# Mutating an antibody Fv against a Bacteroidota CoA pyrophosphatase

The target, CoA pyrophosphatase: MDLSFQKFVSSISARLSNPLPGEQSQLIMAPYNRSRKEEALAKDPSPRKSAVLVLFFHKRSEPHVLLMKRSSYNGTHSAQVSFPGGKVEQTDTDHFYTALREANEEVGVDRDSVEIIGELSELYIPPSRFLVNPVVGIYQNKPTWQLDPREVQEIIELPLSLLLDDSCCKNGEVLASSINQRIKAPYFDVYGHRVWGATAMMLSELKHIINAY

The starting Fv: VH: DVQLQESGPSLVKPSQTLSLTCSVTGDSDTDAAWSWIRKFPGNRLEYMGYVLSDGSTGYNPSLKSRISITRDTSKNQYYLDLNSVTTEDTATYYCANLRYNYWGQGTLVTVSA VL: DIVLTQSPATLSVTPGNSVSLSCRASQSRLSFLHWYQQKSHESPRLLIKYVKLRASGIPSRFSGSGSGTDFTLSINSVETEDFGMYFCQQAEDGLPTFGGGTKLEIK

Predicted starting complex, target first:
Amino acid sequence: MDLSFQKFVSSISARLSNPLPGEQSQLIMAPYNRSRKEEALAKDPSPRKSAVLVLFFHKRSEPHVLLMKRSSYNGTHSAQVSFPGGKVEQTDTDHFYTALREANEEVGVDRDSVEIIGELSELYIPPSRFLVNPVVGIYQNKPTWQLDPREVQEIIELPLSLLLDDSCCKNGEVLASSINQRIKAPYFDVYGHRVWGATAMMLSELKHIINAY
Amino acid sequence: DVQLQESGPSLVKPSQTLSLTCSVTGDSDTDAAWSWIRKFPGNRLEYMGYVLSDGSTGYNPSLKSRISITRDTSKNQYYLDLNSVTTEDTATYYCANLRYNYWGQGTLVTVSA
Amino acid sequence: DIVLTQSPATLSVTPGNSVSLSCRASQSRLSFLHWYQQKSHESPRLLIKYVKLRASGIPSRFSGSGSGTDFTLSINSVETEDFGMYFCQQAEDGLPTFGGGTKLEIK
Repeated sequence: MDLSFQKFVSSISARLSNPLPGEQSQLIMAPYNRSRKEEALAKDPSPRKSAVLVLFFHKRSEPHVLLMKRSSYNGTHSAQVSFPGGKVEQTDTDHFYTALREANEEVGVDRDSVEIIGELSELYIPPSRFLVNPVVGIYQNKPTWQLDPREVQEIIELPLSLLLDDSCCKNGEVLASSINQRIKAPYFDVYGHRVWGATAMMLSELKHIINAY
Repeated sequence: DVQLQESGPSLVKPSQTLSLTCSVTGDSDTDAAWSWIRKFPGNRLEYMGYVLSDGSTGYNPSLKSRISITRDTSKNQYYLDLNSVTTEDTATYYCANLRYNYWGQGTLVTVSA
Repeated sequence: DIVLTQSPATLSVTPGNSVSLSCRASQSRLSFLHWYQQKSHESPRLLIKYVKLRASGIPSRFSGSGSGTDFTLSINSVETEDFGMYFCQQAEDGLPTFGGGTKLEIK
């Protein structure tokens, strides 16, 4: 039975209005030895601020989430899979604006076609010292993307059916670019990409929200 | 608990410079834009401009030749100077940080001879 | 600059009834449209951000909707504390602009 995209949007919007599963759901996919946010922020009271866009779009008869693989020339985040997003700039009205601005710059998301429906739980990323606000949006336009090749190597369109399939959740080695070392971590296997770290933690919370009814 | 308080003269003569101070207590976040907004008689709101932590500014084009917004981070204060005022500049002036939805209480400035 | 036109300028309502306030934009399909309330002798208070997302602590009787150039703030079962001015605001690229406001008053 196929759910219409509009029914999905109504369902997820309602669920985002309720208390979120939060850090406990994020920690399921955390790299080993991750400190709790409260403890980490006590040691880093002025973290760098950022936002990402968790963008749902309809394709091939089901909802998808937009991910991207960062370019190999993008410094310490080289070749990692992430949501579109970036650092909050002082002229950004708020982190919702940041998410939309960065998604437009990186992958050509038409900001005026995004319906913002809420956000996921805030997440602290120790290696980069970013505090990330995940903004959740619904894309009201044809899902065609225009990559900035200086920042983005590849678009990854993650179907919700794959995210909800437990067989894509695995453990194995990933390259932690910040320390140039392979570590064992949980990850989502998305078409051969090992999606791990902060992106996997946010996807874990999202998966919990979608399943929790 | 962040509080914003506007201060300055309540009466200014035409052709003079209107100068206001916004004092911020309870927060020292300097990584966001700080703004001045005014409300005219008749309840119309006008965004005047902002200042960033590095001192750079953005001004409403209608005010660009007359407005200056500055800051003193050591005092956590933000300043508005509006030159060559006329009676049409009579308004309630607010300082604000729209990112965090912080607004001062507003100060009424009357421009009259 | 994006121009926001609010209507009506004044809306008289008996408490308990529902109302809708209109904001029309000179540019289509804004996602950066916000609504503020300002009661007498108070600072503006953010009600709705990004067309339909209620700000923290705002009662569920307030809701936003709209698409294209036409946006609406709805108040179901108006309470006596709701009387005052209502402004829409856009925060697209460039400087914010405000609509002319709608005064909500007791009938």

The site comprised the target's Val88–Asp94 loop, helical residues Phe96, Tyr97, Leu100, Arg111 and Asp112, and strand residues Lys49 and Val114–Gly118. Antibody residues are labeled heavy or light and numbered sequentially along each chain; unlabeled contact partners belong to the target. All structures and binding effects were computed, not measured.

## 1. Heavy Ser53→Gln + Arg99→Leu

In the starting Fv, the first working design, heavy Ser53 (CDR-H2) hydrogen-bonded to Gln90. Heavy Arg99 (CDR-H3) bonded to the backbone of Glu89, Gln90 and Asp92. For this mutant, predicted binding was far worse. No reliable pose emerged. Leucine cannot make arginine's side-chain hydrogen bonds, although either mutation could have been responsible.

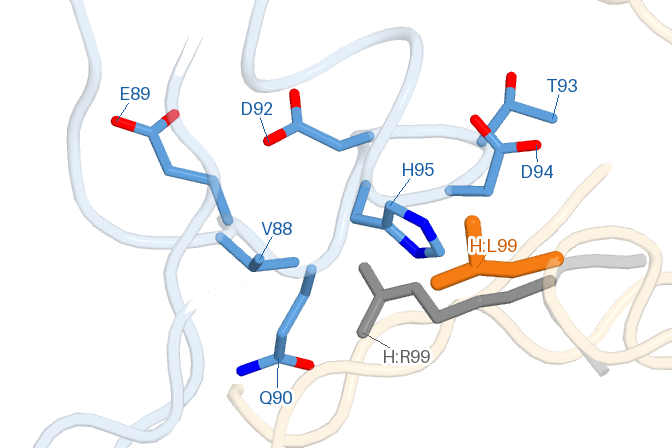
Heavy Arg99→Leu overlaid on the earlier pose near Glu89, Gln90 and Asp92, with the old side chain gray, the new orange and target residues blue. Each close-up shows one of several predicted models, with close polar atoms joined by dashes; the text follows the consensus of the predictions, so the two can differ.

## 2. Heavy Ser56→Lys

Heavy Ser56 (CDR-H2) had no stable target contact. The mutation was predicted to favor binding and entered the working design. Lysine made no stable contact either, but heavy Arg99 now packed against Gln90 and light Ser31 hydrogen-bonded to Asp112. Added positive charge may have suited this acidic site.

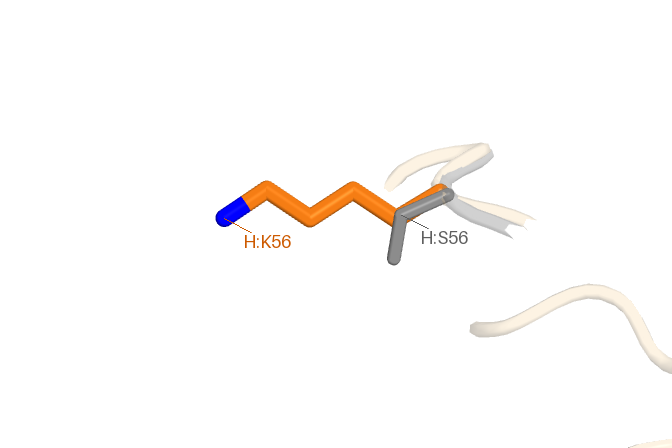
Heavy Ser56→Lys, with no target residue close enough to draw.

## 3. Heavy Thr30→Val + Leu52→Gly

Heavy Thr30 (CDR-H1) grazed Gln90, while heavy Leu52 (CDR-H2) rested against Gln90 and Thr91. Modeling suggested that the pair greatly loosened binding. The Fv could not be placed with confidence. Losing leucine's packing surface was a plausible cause, though not tested alone.

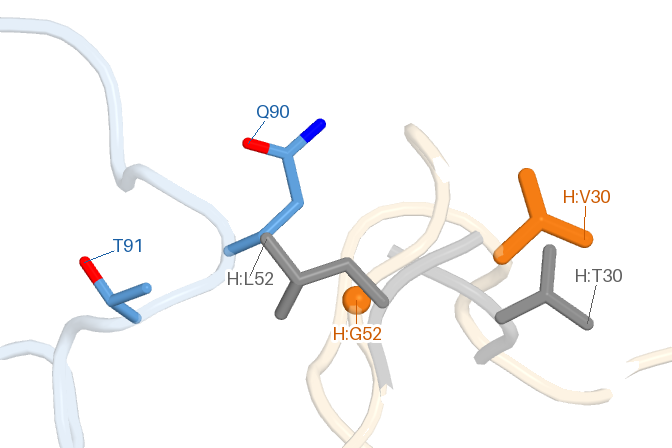
Heavy Thr30→Val + Leu52→Gly beside Gln90 and Thr91.

## 4. Heavy Ser53→Gly

Heavy Ser53 held Gln90 through both backbone and hydroxyl. The mutant was predicted to bind worse. Glycine kept only the backbone bond, while heavy Ala33 and Arg99 lost contacts with Gln90 and heavy Tyr50 left Thr91. The hydroxyl probably helped seat the whole target loop.

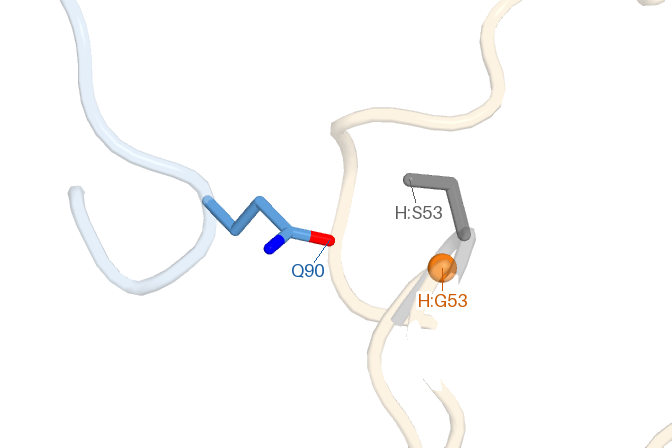
Heavy Ser53→Gly beside Gln90.

## 5. Light Tyr50→Val

Light Tyr50 (CDR-L2) hydrogen-bonded to Asp94 and the Tyr97 backbone, and lay against Asp94, Phe96 and Ile116. The mutation was unfavorable for predicted binding. Valine still touched Phe96 and Ile116 but made no hydrogen bonds, suggesting that hydrophobic packing alone was insufficient here.

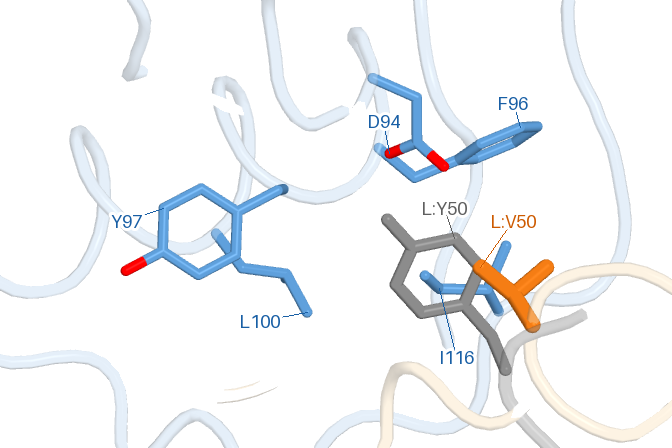
Light Tyr50→Val among Asp94, Phe96, Tyr97 and Ile116.

## 6. Light Ser31→Arg

Light Ser31 (CDR-L1) hydrogen-bonded to Asp112 and the Arg111 backbone. The model suggested that arginine loosened binding sharply. No dependable pose was found. Despite the nearby aspartate, a long cation may have been too bulky, or repelled by Arg111.

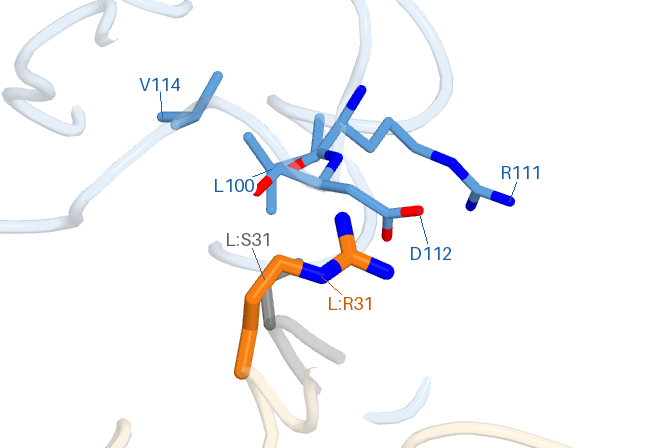
Light Ser31→Arg near Arg111, Asp112 and Val114.

## 7. Heavy Arg99→Gln

Besides bonding to the target loop's backbone, heavy Arg99 packed against Gln90, Thr93 and Asp94. This mutant was predicted to bind far worse, and its placement was uncertain. Glutamine can donate hydrogen bonds, but the loop's carbonyls probably required arginine's reach and broad, charged guanidinium group.

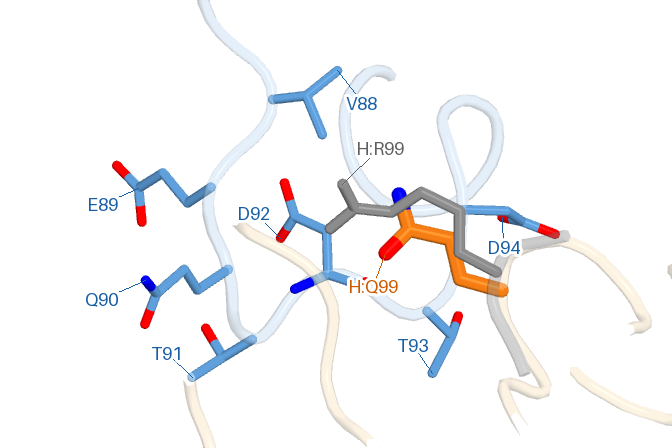
Heavy Arg99→Gln against the Val88–Asp94 loop.

## 8. Heavy Leu98→Ser + light Ser31→Lys

Heavy Leu98 (CDR-H3) only brushed Thr93, while light Ser31 engaged Arg111 and Asp112. The pair was strongly unfavorable for predicted binding and gave no trustworthy pose. This echoed mutant 6, again with a long cation at light 31, although the heavy mutation may have contributed.

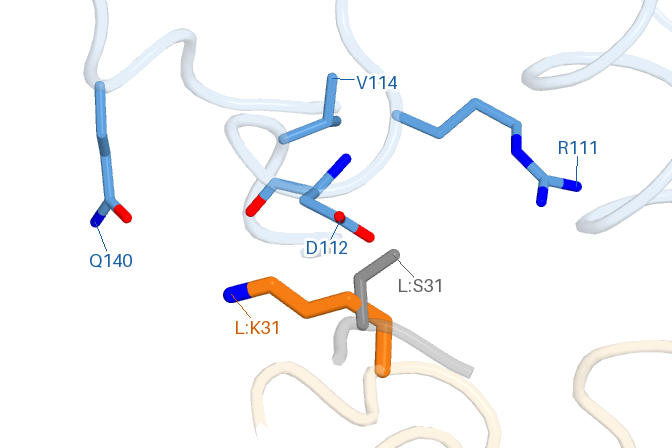
Light Ser31→Lys near Arg111, Asp112 and Val114.

## 9. Heavy Leu98→Ile + light Tyr50→His

Heavy Leu98 lay at the edge of Thr93, and light Tyr50 bridged Asp94, Phe96, Tyr97 and Ile116. The modeled complex suggested tighter binding, and both mutations joined the working design.

Isoleucine still only grazed Thr93. Histidine kept the Phe96 and Ile116 packing and, unlike valine, the Asp94 hydrogen bond. Heavy Tyr100 gained a bond to target Lys49 and light Lys52 reached Ile117, while light Ser31 lost hydrogen bonds to Arg111 and Asp112. A smaller polar ring may have let the Fv resettle, but neither mutation could be credited alone.

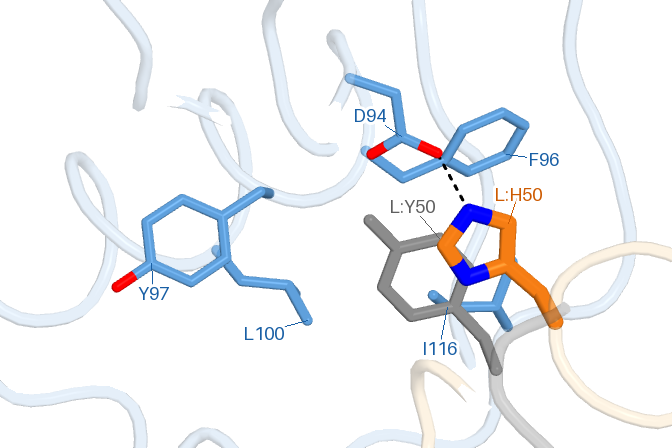
Light Tyr50→His among Asp94, Phe96, Tyr97 and Ile116.

## 10. Light Arg29→Leu

Light Arg29 (CDR-L1) made glancing contact with Asp112 and Gln140. Predicted binding was worse for the mutant. Leucine found no stable partner, although light Leu30 reached Asp112 and light Ser31 reached Ile116. Losing a loose electrostatic attraction to Asp112 may have outweighed that packing.

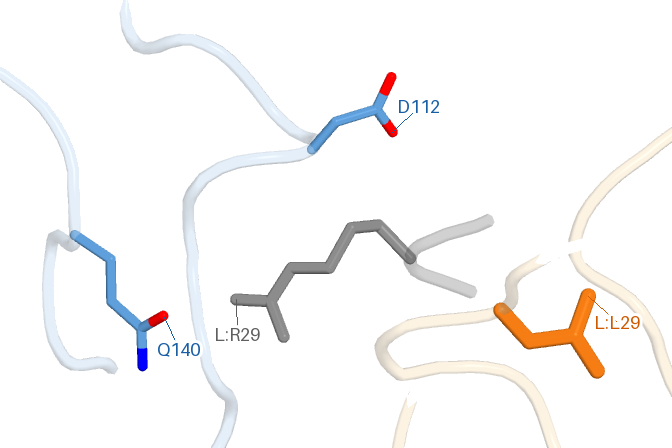
Light Arg29→Leu near Asp112 and Gln140.

## 11. Heavy Thr30→Arg + Tyr100→Leu

Heavy Thr30 skimmed Gln90, and heavy Tyr100 (CDR-H3) hydrogen-bonded to target Lys49. The pair was predicted to be highly unfavorable for binding. Neither new residue held the target. Heavy Asp29 lost its salt bridge to target Lys49, and heavy Arg99 released the Gln90 and Asp92 backbone, suggesting that CDR-H3 had shifted.

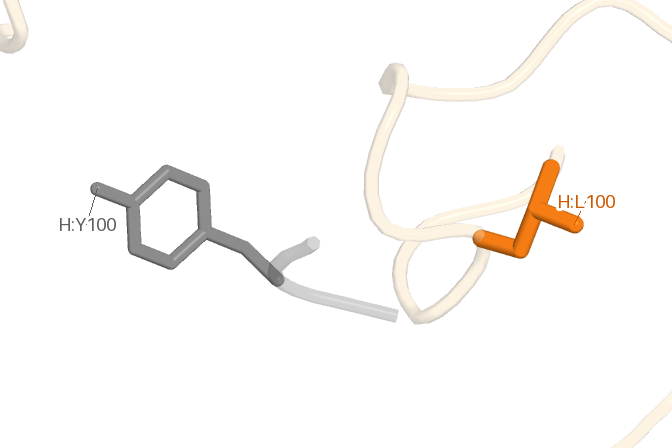
Heavy Tyr100→Leu, with the old binder overlaid on the new pose and no target residue close enough to draw.

## 12. Heavy Ile98→His + Tyr100→Gln

Heavy Ile98 brushed Thr93, and heavy Tyr100 bonded to target Lys49. Modeling suggested that these mutations loosened binding. Histidine merely skirted Gln90–Thr93, glutamine had no stable contact, and heavy Arg99 lost its bonds to the loop backbone. Both mutants lacking heavy Tyr100 disturbed that arginine, so the ring may have braced it, though each carried another mutation.

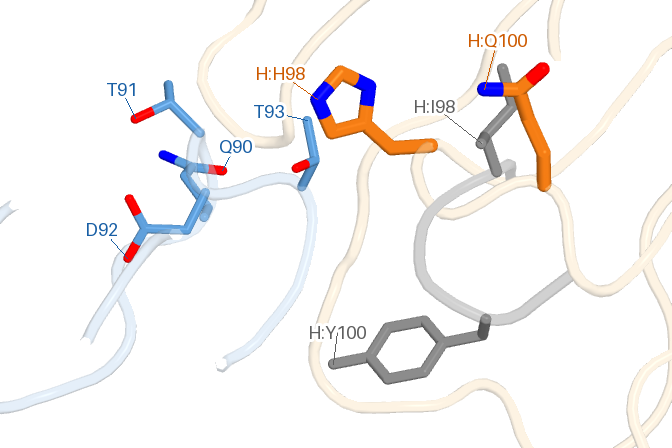
Heavy Ile98→His + Tyr100→Gln near Gln90–Thr93, with the old binder overlaid on the new pose.

## 13. Light Leu30→Gly

Light Leu30 (CDR-L1) had no lasting target contact. The mutant was predicted to bind better and became the working design. Glycine scarcely touched Asp112, but light Ser31 now packed against Ile116 and bonded to its backbone, and light Glu92 met Tyr97. Glycine's flexibility probably let CDR-L1 settle against the strand. Heavy Tyr100 lost its bond to target Lys49, which thus appeared dispensable.

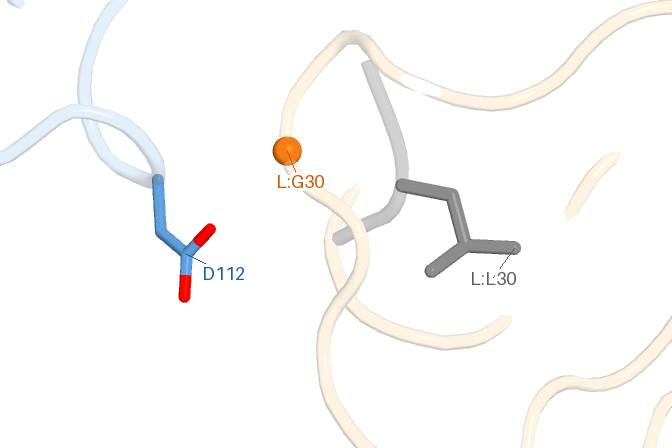
Light Leu30→Gly beside Asp112.

## 14. Light Phe32→Leu + His50→Tyr

Light Phe32 (CDR-L1) lay against Tyr97 and Leu100, while light His50 engaged Asp94, Phe96 and Ile116. The pair was unfavorable for predicted binding. Leucine kept the same partners, and tyrosine regained its Tyr97 backbone bond. However, light Ala91 left Thr93, light Glu92 left Tyr97, and heavy Asp29 lost its salt bridge. Either change in ring bulk might have shifted the Fv.

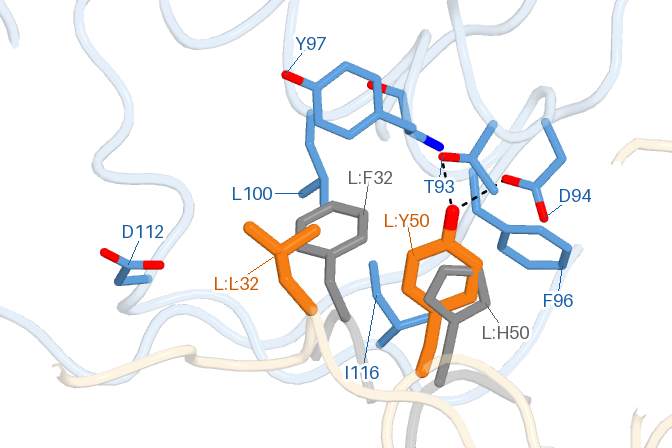
Light Phe32→Leu + His50→Tyr near Asp94, Phe96, Tyr97, Leu100 and Ile116.

## The final design and what the target wants

Mutant 13 was the best overall, with predicted binding far better than the starting Fv's. It carried heavy Ser56→Lys + Leu98→Ile and light Leu30→Gly + Tyr50→His.

Its sequence: VH: DVQLQESGPSLVKPSQTLSLTCSVTGDSDTDAAWSWIRKFPGNRLEYMGYVLSDGKTGYNPSLKSRISITRDTSKNQYYLDLNSVTTEDTATYYCANIRYNYWGQGTLVTVSA VL: DIVLTQSPATLSVTPGNSVSLSCRASQSRGSFLHWYQQKSHESPRLLIKHVKLRASGIPSRFSGSGSGTDFTLSINSVETEDFGMYFCQQAEDGLPTFGGGTKLEIK

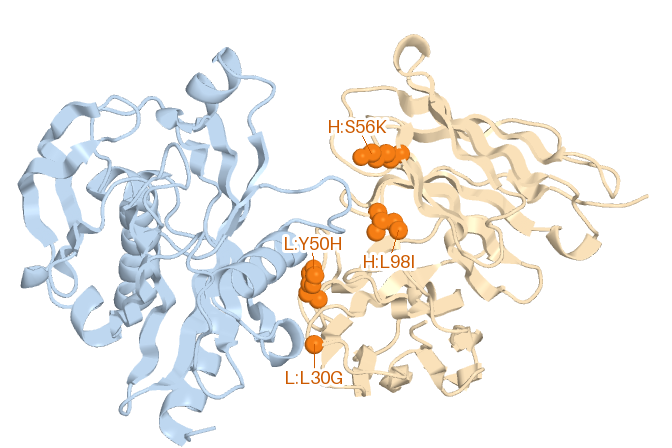
The final complex, with target pale blue, binder pale orange and side chains differing from the start as orange spheres.

On the heavy chain, the predictions favored gripping the target's Glu89–Asp94 loop with arginine at 99 and a small hydroxyl at 53, probably supported by leucine at 52 and tyrosine at 100. On the light chain, they favored serine at 31 against the strand backbone, and a polar ring at 50 that bonded to Asp94 while covering Phe96 and Ile116. Light Phe32 covered Tyr97 and Leu100. Salt bridges joined light Lys52 to Glu115, light Glu92 and Asp93 to Arg111, and heavy Asp29 to target Lys49.

At the periphery, the predictions favored positive charge at heavy 56 and light 29, and glycine at light 30. They argued against long cations at light 31, purely hydrophobic packing at light 50, and changes that loosened heavy Arg99's hold on the target backbone.